A glutamate sat on a helix of the target, right beside an aspartate, making an acidic patch with a short, hydrophobic strand nearby. The target was the ribosomal processing cysteine protease Prp from Erysipelothrix sp., and the binder was a nanobody. Every structure and every effect on binding described here came from computation, not from experiment.

The target sequence was: MVKVEVNQNKNRIVSIHISGHAYSADPGFDLVCAAVSSIGVGTLNALDELAHDDYDLVLIESDDPVIEIKEKNSNSVGNIVLETMLIQLKTLQESHPEHITIHTRR

The starting nanobody was: QVQLVESGGGLVQPGGSLRLSCVDSRSFVILATRNWYRQAPGKERELVAALRASGSTNYADSVKGRFTISRDNAKNTVYLQMRDLKPEDTAVYYCNLERLSPGVEDPWGQGTQVTVSS

Numbering ran sequentially along each chain, without an antibody scheme. That glutamate, target Glu49, took hydrogen bonds from the backbone of Leu100 and Ser101 in the binder's CDR3 loop. Its neighbour Asp48 formed salt bridges with binder Arg26 and Arg99, while Phe28 in CDR1 lay against the target strand of Leu57, Val58 and Leu59.

The first design changed the binder's arginine 26 to serine, phenylalanine 28 to leucine and isoleucine 30 to threonine, and it was predicted to lower affinity. It could not be placed reliably on the target. Removing a salt bridge to target Asp48 while shrinking the side chain on the strand may have cost CDR1 its grip.

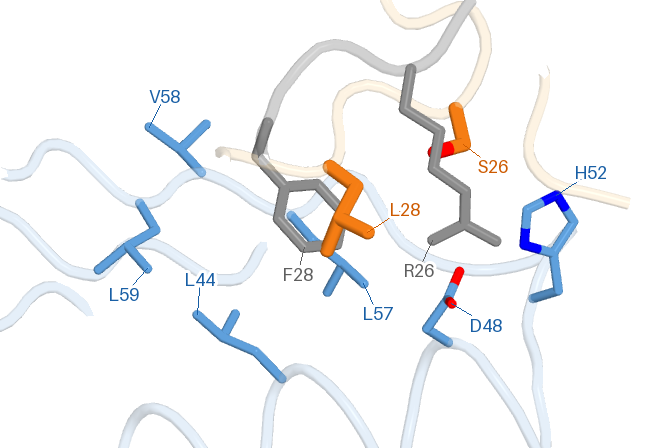
Phenylalanine 28 to leucine and arginine 26 to serine near target Asp48, His52 and Leu57, with old side chains gray, new ones orange and target residues blue. The close-ups each come from a single predicted structure, whose polar contacts are dashed; a bond that most other predictions lack is treated as absent in the text.

After serine 27 to aspartate, isoleucine 30 to threonine and serine 101 to methionine, predicted affinity decreased relative to the start. Binder Ser27 had hydrogen-bonded to the backbone of target Leu57. No dependable pose emerged, but an aspartate there might have been repelled by the acidic patch.

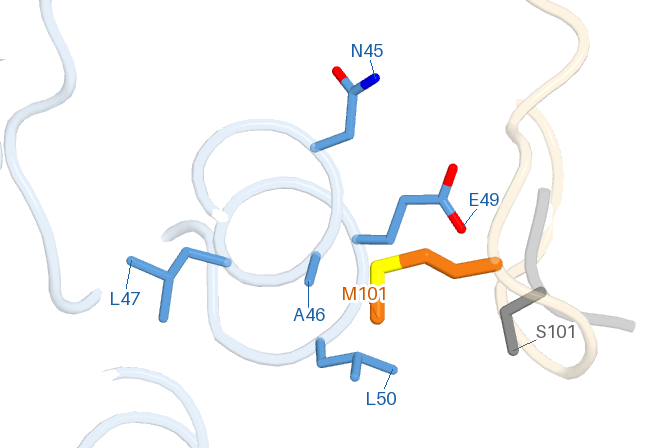
Serine 101 to methionine, laid onto the earlier pose, near target Glu49 and Leu50.

Phenylalanine 28 to isoleucine, alanine 32 to tyrosine and alanine 53 to arginine together stabilized the modelled complex. Neither alanine had made steady contact. Now Tyr32 lay against target Asp48 and Glu49 and hydrogen-bonded to both, while Arg53 in CDR2 formed a salt bridge with target Glu61. Ile28 held only target Leu57, binder Leu31 left target Val41 for Asn45, and Leu100 also met that asparagine. Giving acidic groups new partners plausibly helped, although no mutation was tested alone. This became the best design so far.

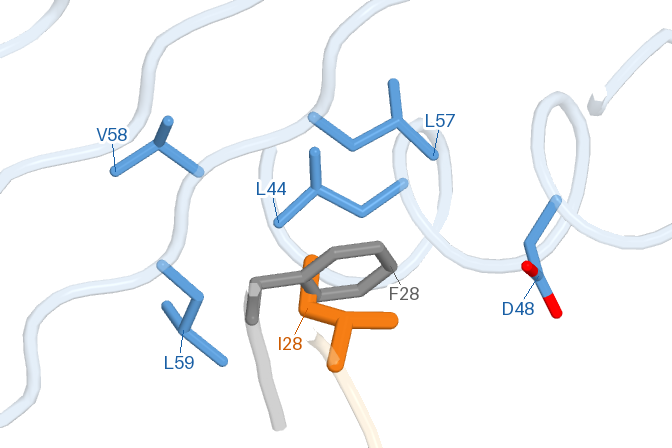
Phenylalanine 28 to isoleucine beside target Leu57, Val58 and Leu59.

Next came tyrosine 32 to proline, arginine 99 to lysine and leucine 100 to phenylalanine, and predicted binding worsened greatly. The new contacts were uncertain, but proline had no hydroxyl with which to replace the tyrosine's hydrogen bonds to target Asp48 and Glu49.

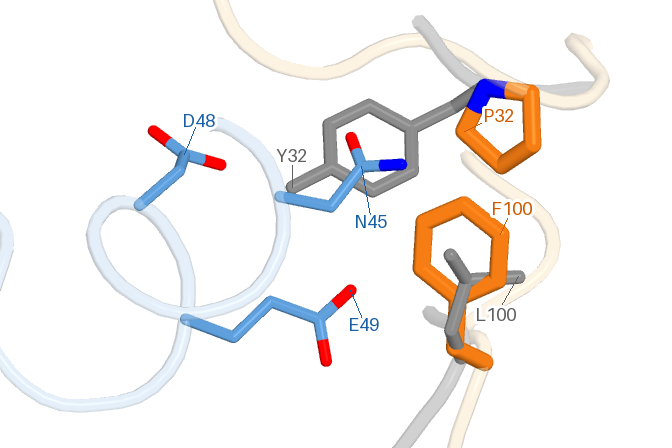
Leucine 100 to phenylalanine and tyrosine 32 to proline, laid onto the earlier pose, near target Asn45, Asp48 and Glu49.

With leucine 31 to valine, arginine 53 to leucine and arginine 99 to glutamate, the computed interface became far weaker. Leu31 had rested on target Leu44 and Asn45, and both arginines had made salt bridges. Without a trustworthy structure, I could only suspect that losing those bridges, and pointing a glutamate at the acidic patch, did the damage.

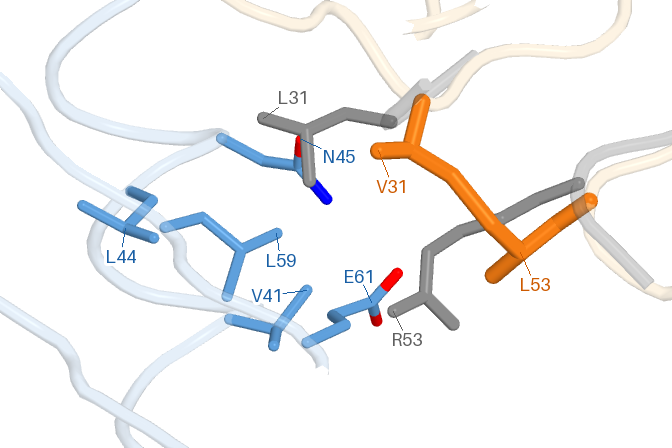
Arginine 53 to leucine and leucine 31 to valine, laid onto the earlier pose, near target Leu44, Asn45 and Glu61.

The design carrying arginine 53 to serine, arginine 99 to asparagine and leucine 100 to histidine was predicted to lower affinity sharply. It found no convincing placement. Short, neutral side chains could not reproduce the salt bridges to target Glu61 and Asp48, and histidine may have fitted target Asn45 less well than leucine.

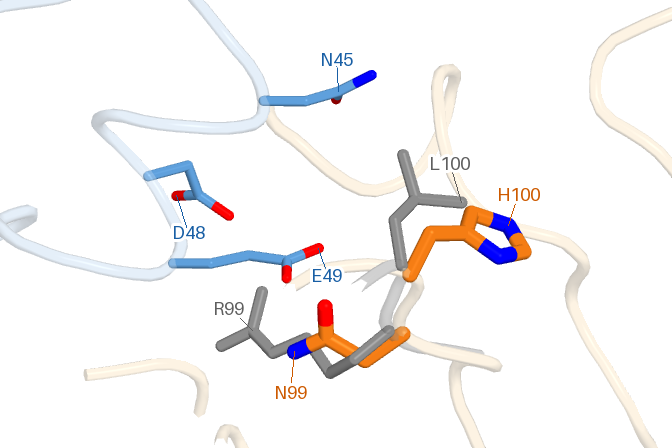
Leucine 100 to histidine and arginine 99 to asparagine, laid onto the earlier pose, near target Asn45, Asp48 and Glu49.

Following arginine 26 to isoleucine, leucine 100 to asparagine and serine 101 to asparagine, expected affinity fell far below that of the best design so far. Isoleucine removed a charged partner of target Asp48. The asparagines might also have disturbed the backbone that held target Glu49, though the model was too uncertain to show it.

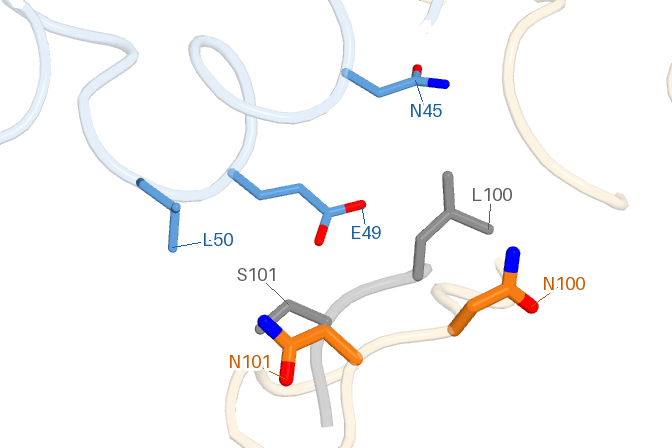
Serine 101 to asparagine and leucine 100 to asparagine, laid onto the earlier pose, near target Asn45, Glu49 and Leu50.

Isoleucine 28 to proline, tyrosine 32 to histidine and leucine 100 to proline strongly destabilized the predicted complex, leaving no reliable pose. Proline lacks a backbone amide hydrogen, so at position 100 it probably broke the bond to target Glu49. The contacts of Ile28 with the strand and Tyr32 with the acidic pair were also at risk.

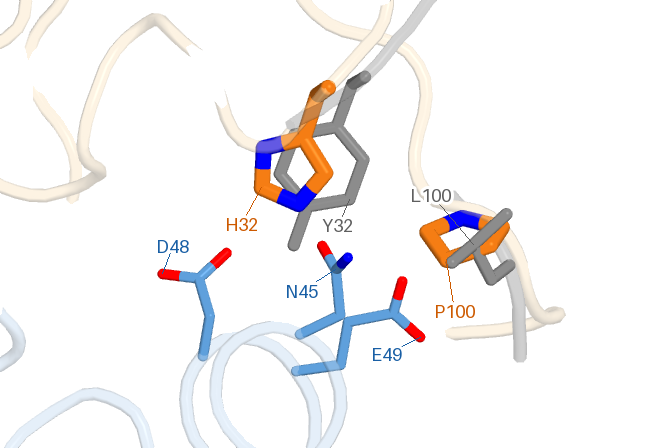
Tyrosine 32 to histidine and leucine 100 to proline near target Asn45, Asp48 and Glu49.

Then came isoleucine 30 to serine, serine 54 to aspartate and arginine 99 to histidine, and predicted binding improved. Position 30 traded hydrophobic contact with target Leu59 for a hydrogen bond to Glu61. His99 stayed against target Glu49 without the old salt bridge to Asp48, which gained a hydrogen bond from binder Ser27. Position 54 made no steady contact either way. Small hydroxyl groups seemed to suit these carboxylates, and all three mutations were carried forward.

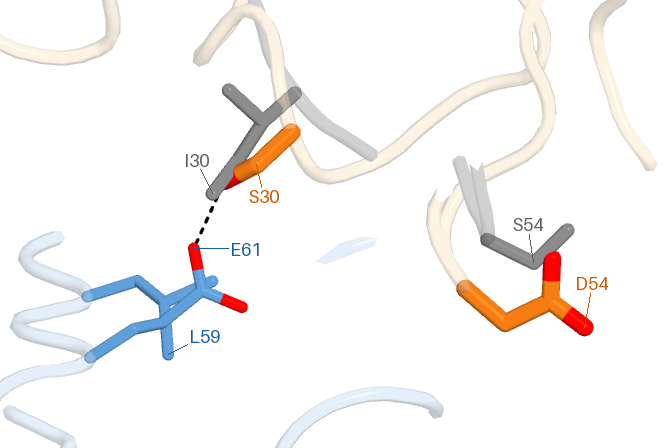
Isoleucine 30 to serine and serine 54 to aspartate, with target Leu59 and Glu61.

Under serine 101 to alanine, glycine 103 to serine and glutamate 105 to proline, the modelled interface became stronger. The contacts did not explain why: Ala101 kept the backbone bond to target Glu49, and the other two positions still had no steady partner. Perhaps CDR3 became stiffer, or benefited from shedding a negative charge. This was now the best design so far.

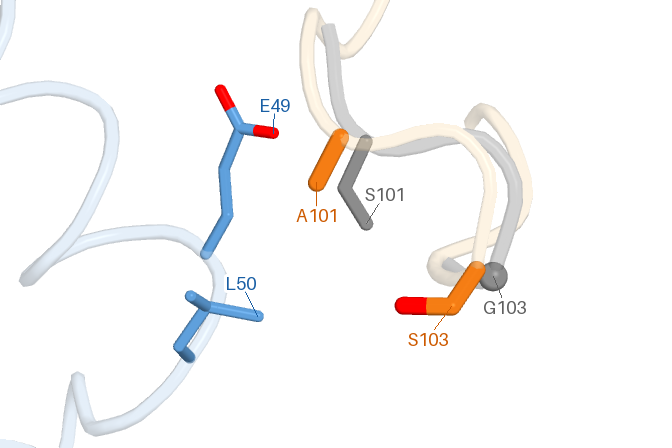
Serine 101 to alanine and glycine 103 to serine, with target Glu49 and Leu50.

Serine 30 to asparagine, histidine 99 to arginine and alanine 101 to serine were together predicted to lower affinity greatly. Asn30 still bonded to target Glu61, Arg99 regained its salt bridge to target Asp48, and Arg53 touched target Val41. However, hydrogen bonds from binder Ser27 to Asp48 and from the Leu31 backbone to target Asn45 disappeared. Those losses in CDR1 may have outweighed the restored bridge.

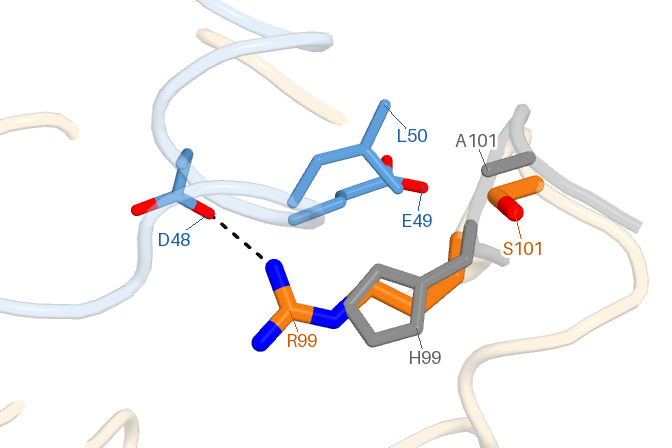
Histidine 99 to arginine and alanine 101 to serine near target Asp48, Glu49 and Leu50.

After serine 27 to threonine, tyrosine 32 to aspartate and histidine 99 to arginine, computed affinity dropped steeply. Asp32 put a negative charge close to target Asp48 and Glu49, where tyrosine had offered hydrogen bonds, and binder positions 27, 30 and 31 lost their hydrogen bonds too. New salt bridges from Arg99 and Arg26 apparently could not compensate.

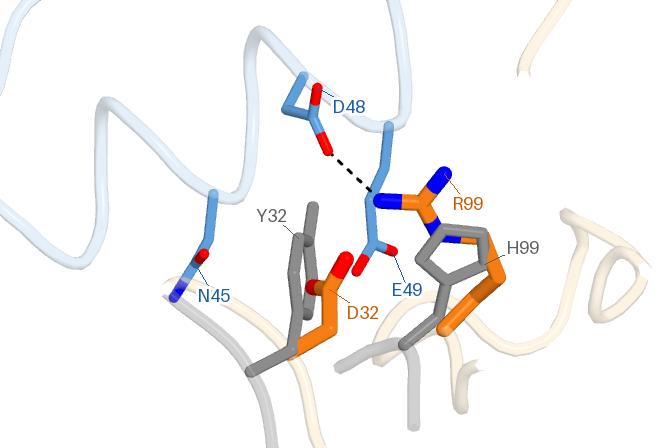
Tyrosine 32 to aspartate and histidine 99 to arginine near target Asn45, Asp48 and Glu49.

Serine 30 to methionine, arginine 53 to alanine and valine 104 to arginine greatly destabilized the modelled complex. Met30 lay against target Leu59 and Glu61 without serine's hydrogen bond, and Ala53 lost the bond that arginine was by then making to target Asn45. Bonds from binder Ser27 and Leu31 also went. Arg104 reached the backbone of target Glu49 and Arg26 bridged to target Asp48, but the lost polar network seemed to matter more.

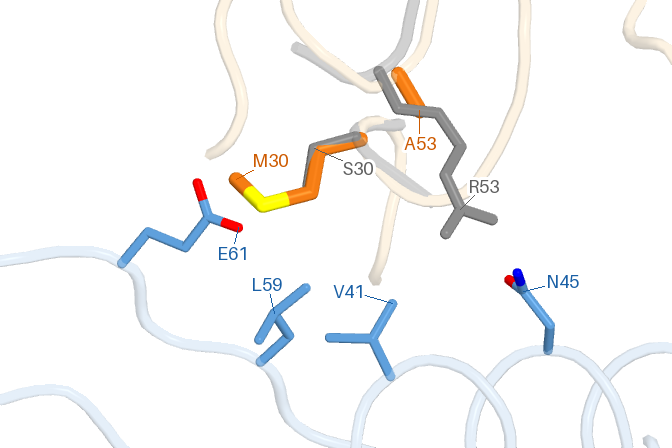
Serine 30 to methionine and arginine 53 to alanine near target Asn45, Leu59 and Glu61.

For arginine 26 to glutamine, leucine 100 to proline and alanine 101 to leucine, predicted binding was much worse. Arg26 had leaned on target His52, and the other two had held target Glu49 through their backbone. The pose was unresolved, but proline's missing amide hydrogen was again a reasonable suspect.

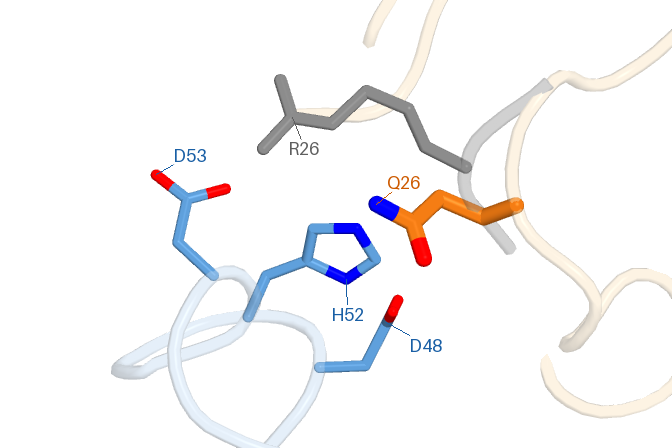
Arginine 26 to glutamine, laid onto the earlier pose, near target Asp48, His52 and Asp53.

With tyrosine 32 to alanine, arginine 53 to alanine and histidine 99 to arginine, the predicted interface became far weaker. All three restored starting residues, and no credible arrangement emerged. The alanines removed side chains that had bonded to target Asn45, Asp48 and Glu49, which likely loosened the hold on the helix.

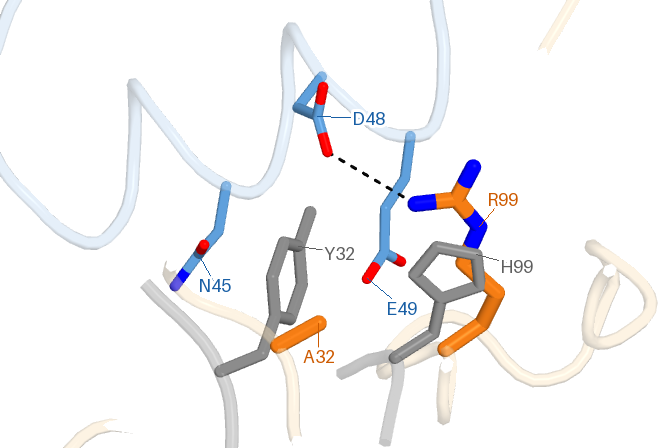
Tyrosine 32 to alanine and histidine 99 to arginine near target Asn45, Asp48 and Glu49.

The design with serine 27 to asparagine, serine 30 to threonine and serine 103 to threonine was predicted to lower affinity. Thr30 kept the bond to target Glu61, and position 103 still made no steady contact. Asn27 lost the hydrogen bond to target Asp48 and only grazed it and His52, which suggested that the smaller serine fitted better.

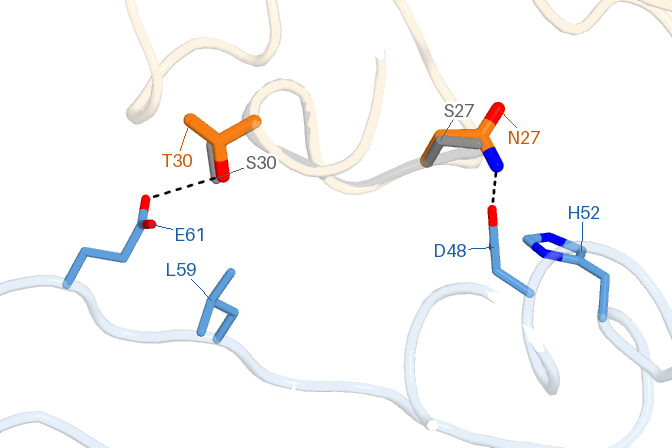
Serine 30 to threonine and serine 27 to asparagine near target Asp48, His52 and Glu61.

Following tyrosine 32 to alanine, histidine 99 to arginine and alanine 101 to serine, expected affinity decreased sharply. Ala32 merely brushed target Asn45, and binder Arg26 came close to the like charge of target Lys72. Ser101 kept its backbone bond and Arg99 bridged to target Asp48, but that seemed a poor exchange for the tyrosine's hold on both acids.

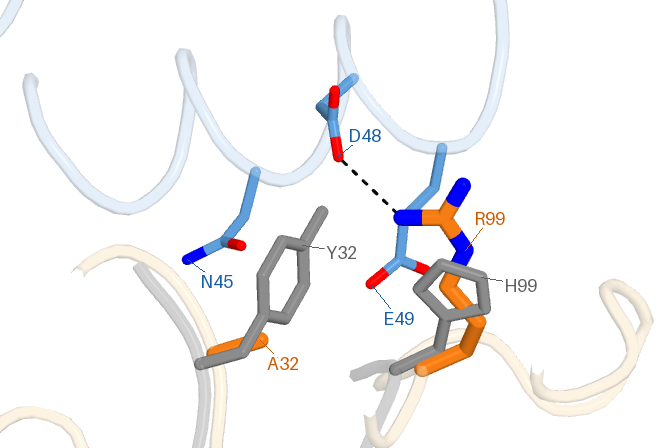
Tyrosine 32 to alanine and histidine 99 to arginine, with target Asn45, Asp48 and Glu49.

Arginine 26 to lysine, isoleucine 28 to threonine and tyrosine 32 to isoleucine severely destabilized the computed complex. No clear pose was available to inspect. Ile28 had by then covered target Leu57, Val58 and Leu59, a surface probably less suited to polar threonine, and the Ile32 side chain could not hydrogen-bond to the acidic pair.

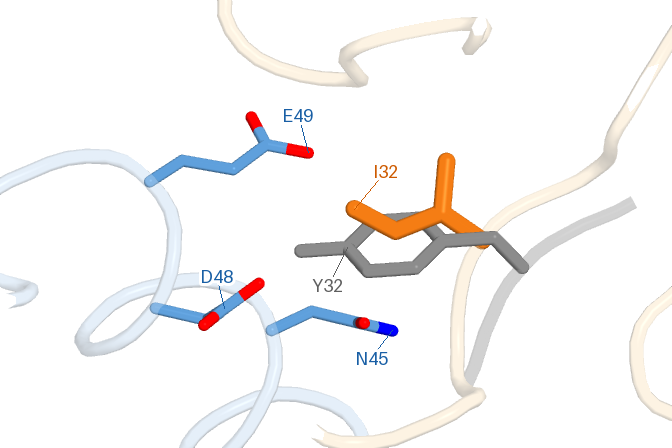
Tyrosine 32 to isoleucine near target Asn45, Asp48 and Glu49.

The best design overall was therefore the tenth: QVQLVESGGGLVQPGGSLRLSCVDSRSIVSLYTRNWYRQAPGKERELVAALRRDGSTNYADSVKGRFTISRDNAKNTVYLQMRDLKPEDTAVYYCNLEHLAPSVPDPWGQGTQVTVSS

It carried Ile28, Tyr32 and Arg53 from the third design, Ser30, Asp54 and His99 from the ninth, and its own Ala101, Ser103 and Pro105. It was predicted to bind far better than the start, with moderate confidence in the modelled interface.

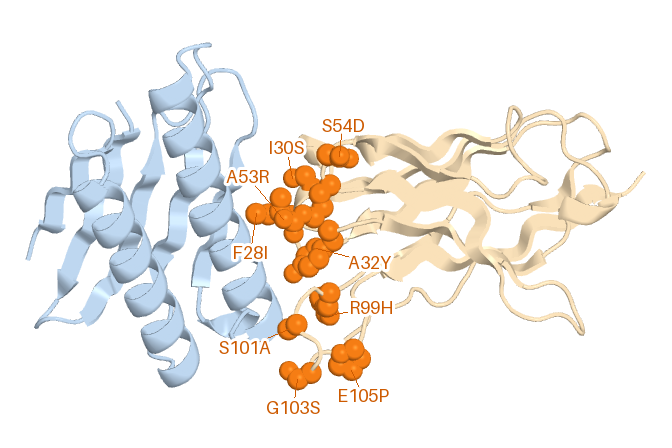
The whole final complex, with the target pale blue, the binder pale orange and side chains that differ from the start as orange spheres.

So what did this target want? Mutations always came in threes, so the preference at each position remained an inference. The predictions favored neutral hydrogen-bond donors around the target's acids: binder Tyr32 against Asp48 and Glu49, small serines at 27 and 30 for Asp48 and Glu61, and available backbone amides at 100 and 101 for Glu49. They favored hydrophobic side chains at binder 28 for the strand, and at 31 and 100 against the helix, with Arg53 bonding to target Asn45, Arg26 resting on target His52, and His99 and Val104 against target Glu49.

They disfavored designs that replaced Tyr32, put proline at 100, or faced the acidic patch with a negative charge at 27, 32 or 99. Every design that restored arginine at 99 also fared worse, even when its salt bridge returned. On this surface, the predictions favored keeping the network of hydrogen bonds intact over trading it for more salt bridges.